User: The target is large ribosomal subunit protein uL22 from Thiobacillus denitrificans.

Target sequence: MEVSAILRGTRLSAQKGRLVADQIRGLRVEKALNILAFSPKKGAGIIKKVLESAIANAEHNEGADIDALKVKTIYVDQGSVLKRFTARAKGRGNRISKPTCHITVTVGD

Starting nanobody, numbered sequentially along the chain: QLQLVESGGGLVQAGGSMRLSCAASRNTDDYTVGWHRQAPGKQRELVAKILVIFPKYADSVKGRFTISRDNTKNTVYLQMNSLKVEDTAVYYCAARDAVLDRYYWGQGTQVTVSS

Expert: All structures and outcomes here are computed predictions, and none has been checked by experiment.

User: What does K56Y in the binder's CDR2 do?

Expert: Predicted affinity decreases sharply. In the parent, K56 forms salt bridges with target D65 and D67, whereas the variant has no reliable modelled placement. Tyrosine is neutral, so the likely cause is the loss of positive charge against this acidic patch.

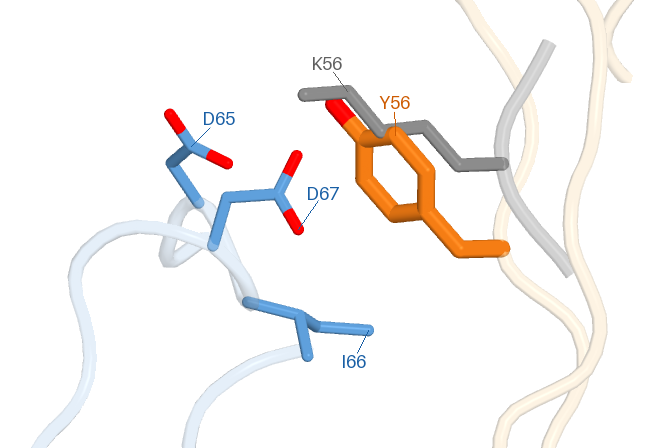
K56Y beside target D65, I66 and D67, with the old side chain gray, the new one orange and target residues blue. These views use one predicted model apiece and draw its polar contacts as dashes; a bond that most other predictions lack is treated as absent in the text.

User: How about T32V in CDR1?

Expert: It ranks far worse. The parent's T32 hydrogen bonds to target E30, and with valine the binding geometry becomes uncertain. Valine is similar in size but lacks the hydroxyl, which suggests that this bond matters.

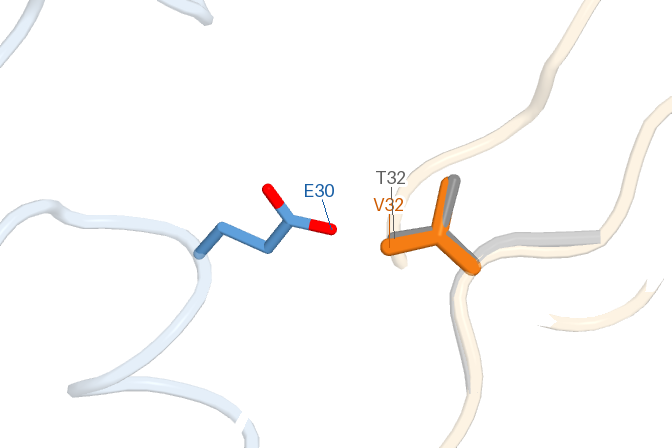
T32V with target E30.

User: And A98T in CDR3?

Expert: This variant underperforms badly in silico. Binder A98 rests against target E30 while its backbone hydrogen bonds to target N34. The variant cannot be placed reliably, perhaps because a branched side chain crowds that close approach.

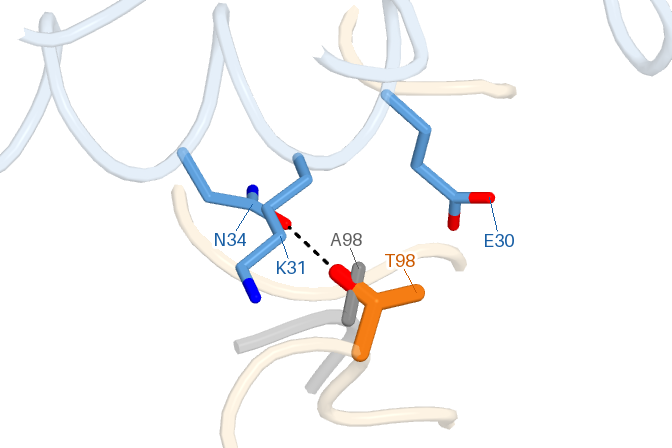
A98T near target E30, K31 and N34.

User: What happens with L51I in CDR2?

Expert: Predicted affinity increases greatly, and this variant becomes the parent. Both leucine and isoleucine lie against target E30 and I66. Elsewhere, binder F54 gains contact with target L33, and binder R96 comes near the like-charged target R28. Isoleucine branches closer to the backbone and may seat the loop better, though the contacts do not fully explain so large a gain.

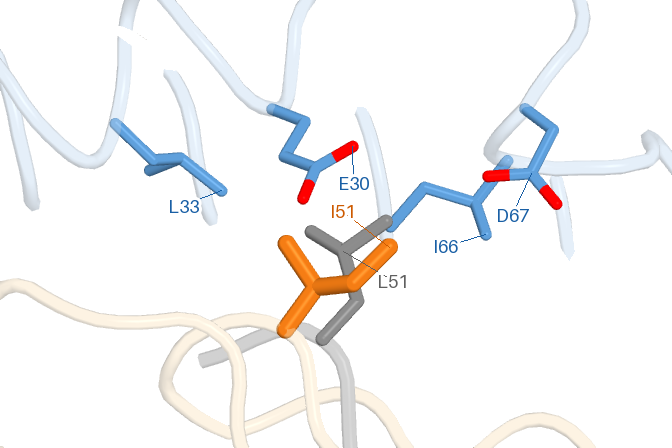
L51I among target E30, L33, I66 and D67.

User: How does T32Y fare on that parent?

Expert: It is far inferior by the score. The threonine that bonds to target E30 is gone, and no dependable arrangement emerges. Tyrosine has a hydroxyl too, but its bulky ring probably holds it in an unsuitable place.

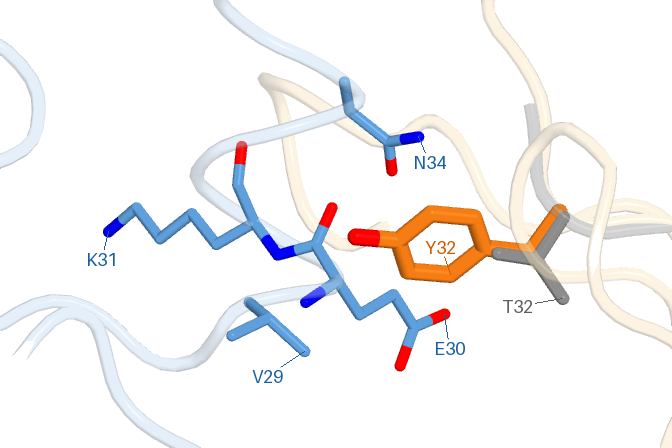
T32Y overlaid on the earlier design's pose, with target V29, E30, K31 and N34.

User: What about F54N in CDR2?

Expert: The mutation is predicted to destabilize the complex severely. Binder F54 nestles among target L33, E52, I55, A56 and I66, a largely hydrophobic surface. The variant's placement is uncertain, and small, polar asparagine is presumably a poor substitute for the ring.

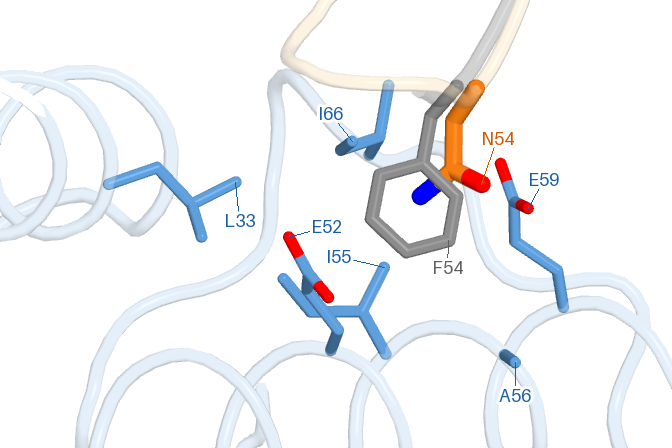
F54N overlaid on the earlier design's pose, with target L33, E52, I55, A56, E59 and I66.

User: And I53E, next door?

Expert: It ranks far below the parent. Binder I53 leans on target E52, and the mutation puts a negative charge close to that same glutamate. Repulsion in place of packing is the likely explanation.

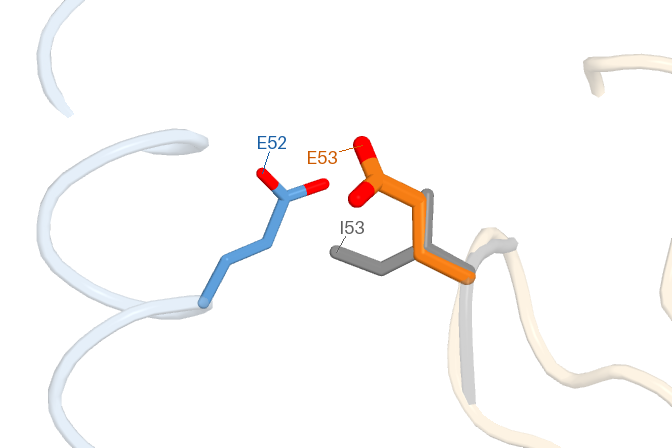
I53E with target E52.

User: What does A98R do?

Expert: Predicted affinity falls steeply. In this parent, A98 fits against target E30 and K31 and keeps its backbone bond to target N34. Arginine could in principle pair with E30, but it yields no trustworthy structure of the complex. Together with A98T, this suggests there is little room here.

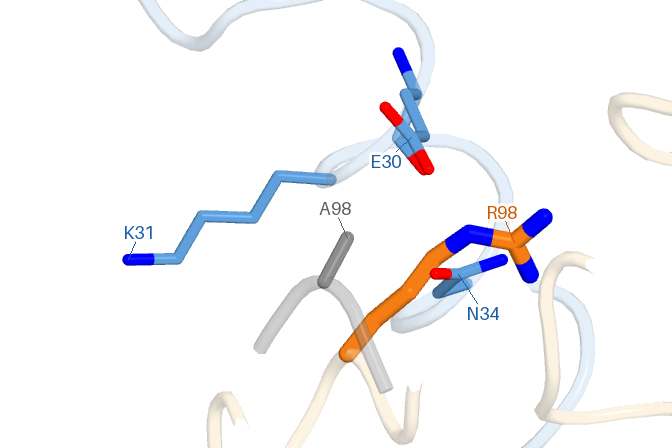
A98R overlaid on the earlier design's pose, with target E30, K31 and N34.

User: How does Y31L in CDR1 compare?

Expert: It outperforms the parent in silico and is carried forward alongside L51I. Tyrosine and leucine both only graze target N34, so the contacts do not explain the gain. An effect on the loop that holds binder D30 and T32 is one possibility.

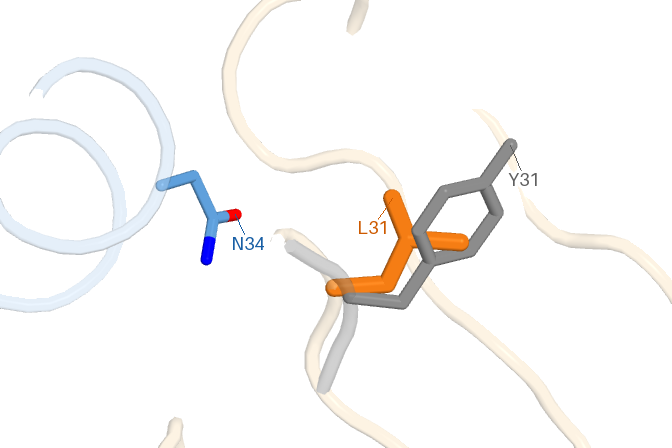
Y31L near target N34.

User: What about I51K?

Expert: By the score, it is much inferior. Binder I51 sits against target E30 and I66, while the lysine variant has no well-defined placement. Despite the acidic residues nearby, this position seems to need hydrophobic packing more than a positive charge.

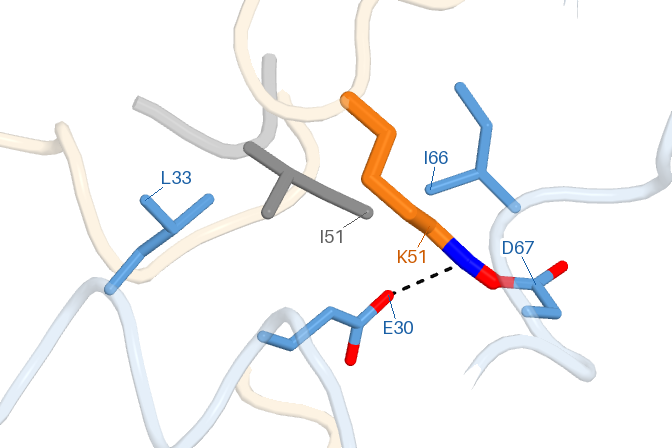
I51K among target E30, L33, I66 and D67.

User: And V52S in CDR2?

Expert: This mutation is predicted to stabilize the complex, so it joins L51I and Y31L in the parent. Serine keeps valine's contact with target L33 and adds hydrogen bonds to target K48 and E52. A hydroxyl can both accept and donate, which suits those oppositely charged partners. Binder F54 loses its contact with target L33, but the new bonds appear to outweigh that.

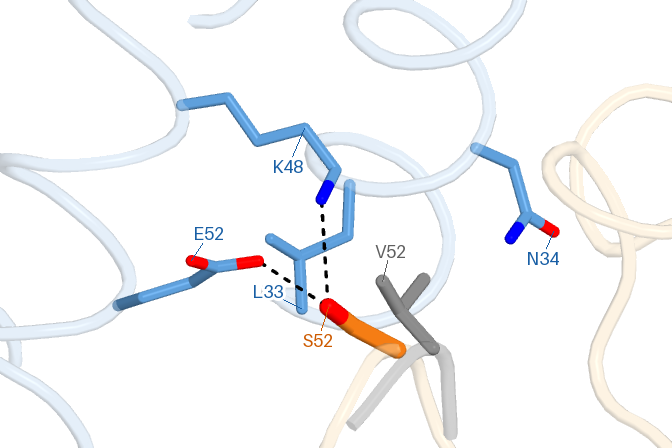
V52S with target L33, N34, K48 and E52.

User: What happens with F54V?

Expert: The variant ranks far worse. Binder F54 covers target E52, I55, A56 and I66, whereas valine reaches only I66. Hydrophobic character alone seems insufficient without the size to span the patch.

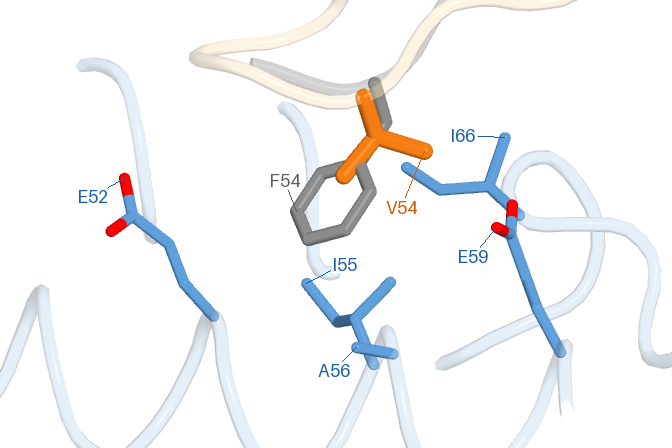
F54V beside target E52, I55, A56, E59 and I66.

User: And F54L?

Expert: Predicted affinity decreases, though less than with valine. Leucine retains target I55 and I66 but gives up E52 and A56. Binder K56 also picks up contact with target I66, while binder D30 loses target A37. Leucine's intermediate reach fits the idea that coverage of this surface matters.

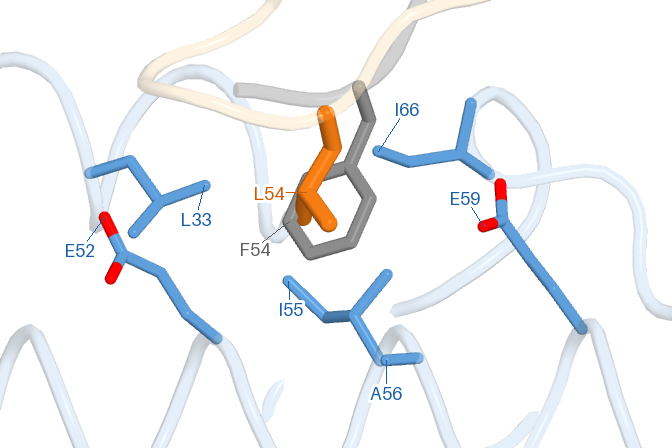
F54L beside target L33, E52, I55, A56, E59 and I66.

User: How does D29L in CDR1 do?

Expert: It ranks about level with the parent and is not kept. Either side chain merely brushes target A37, which may be why trading a charge for a hydrophobic group makes so little difference.

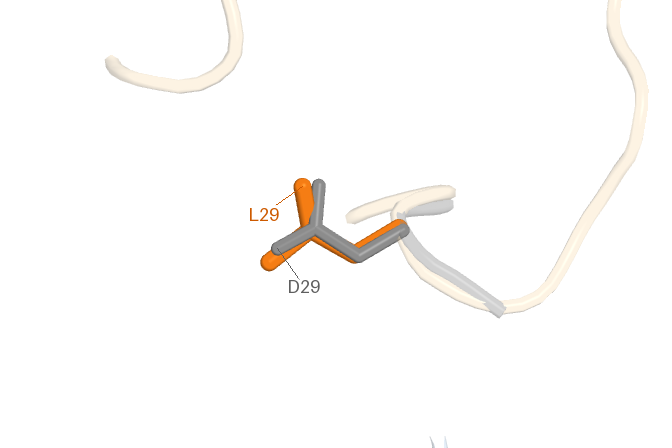
D29L, with no target residue close enough to be drawn.

User: What about D97G in CDR3?

Expert: Predicted affinity is essentially unchanged, and the parent stays. Both residues make only glancing contact with target N34, but other contacts shift. Target N34 gains a hydrogen bond with binder T32 and loses the one with the backbone of binder D30. Binder A98 moves its packing from target E30 and K31 to N34, and binder F54 regains target L33. These gains and losses may cancel out.

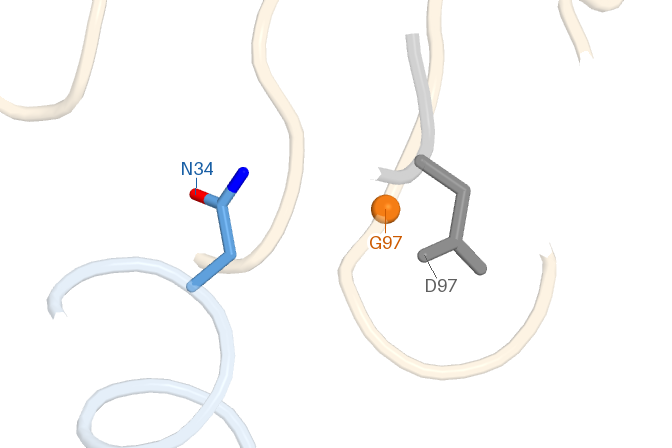
D97G near target N34.

User: What does T32E do?

Expert: It underperforms the parent by a wide margin in silico. The hydrogen bond to target E30 gives way to a negative charge near target E30 and D67. Binder D30 also loses contact with target A37 and F38, and binder A98 loses its backbone bond to target N34. Repulsion plausibly disturbs both CDR1 and CDR3.

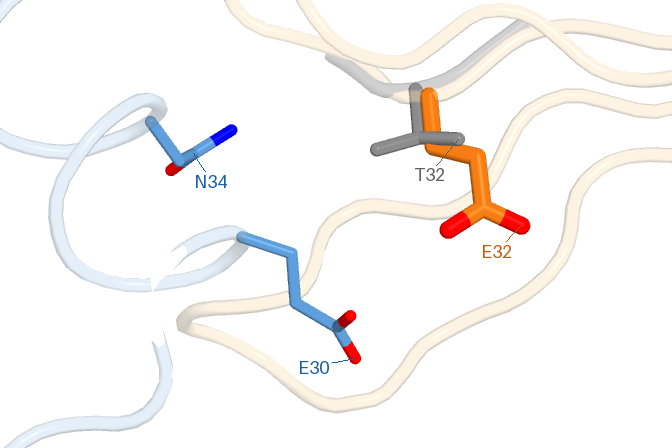
T32E with target E30 and N34.

User: Which design ranks best overall?

Expert: Y31L/L51I/V52S, which ranks far better than the starting nanobody.

Its sequence: QLQLVESGGGLVQAGGSMRLSCAASRNTDDLTVGWHRQAPGKQRELVAKIISIFPKYADSVKGRFTISRDNTKNTVYLQMNSLKVEDTAVYYCAARDAVLDRYYWGQGTQVTVSS

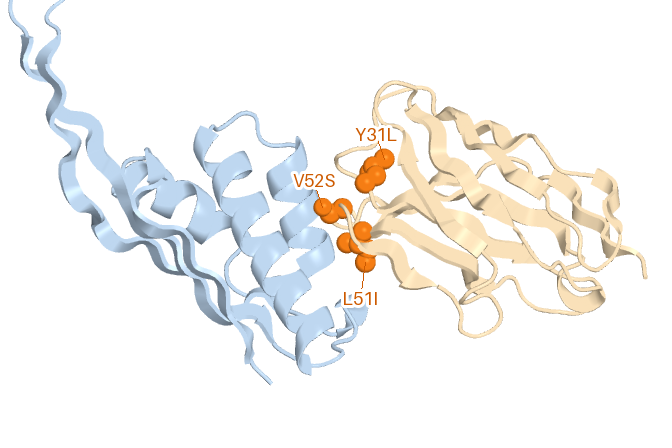
The whole final complex, with the target pale blue, the binder pale orange and the Y31L/L51I/V52S side chains as orange spheres.

User: What does this target want from a binder?

Expert: The predictions favor a CDR2 that fits the hydrophobic part of a mostly helical site. That means a large ring at binder F54, spanning target E52, I55, A56 and I66, and isoleucine over leucine or lysine at binder position 51. Between them, the small hydroxyl side chain of S52 bonds to target K48 and E52, and uncharged I53 rests on target E52.

Around this patch, the modelled interface pairs binder K56 with target D65 and D67, binder K49 with target D67, and binder R96 with target E30, though K56 is the only one of these tested by mutation. The predictions also favor threonine at binder position 32, bonding to target E30, and a small alanine at 98, whose backbone meets target N34. Binder positions 29 and 97 appear tolerant, and leucine is preferred to tyrosine at 31.

In the binder, the predictions argue against acidic residues at 32 or 53, losing the hydroxyl or adding bulk at 32, enlarging 98, shrinking 54 and removing the positive charge at 56.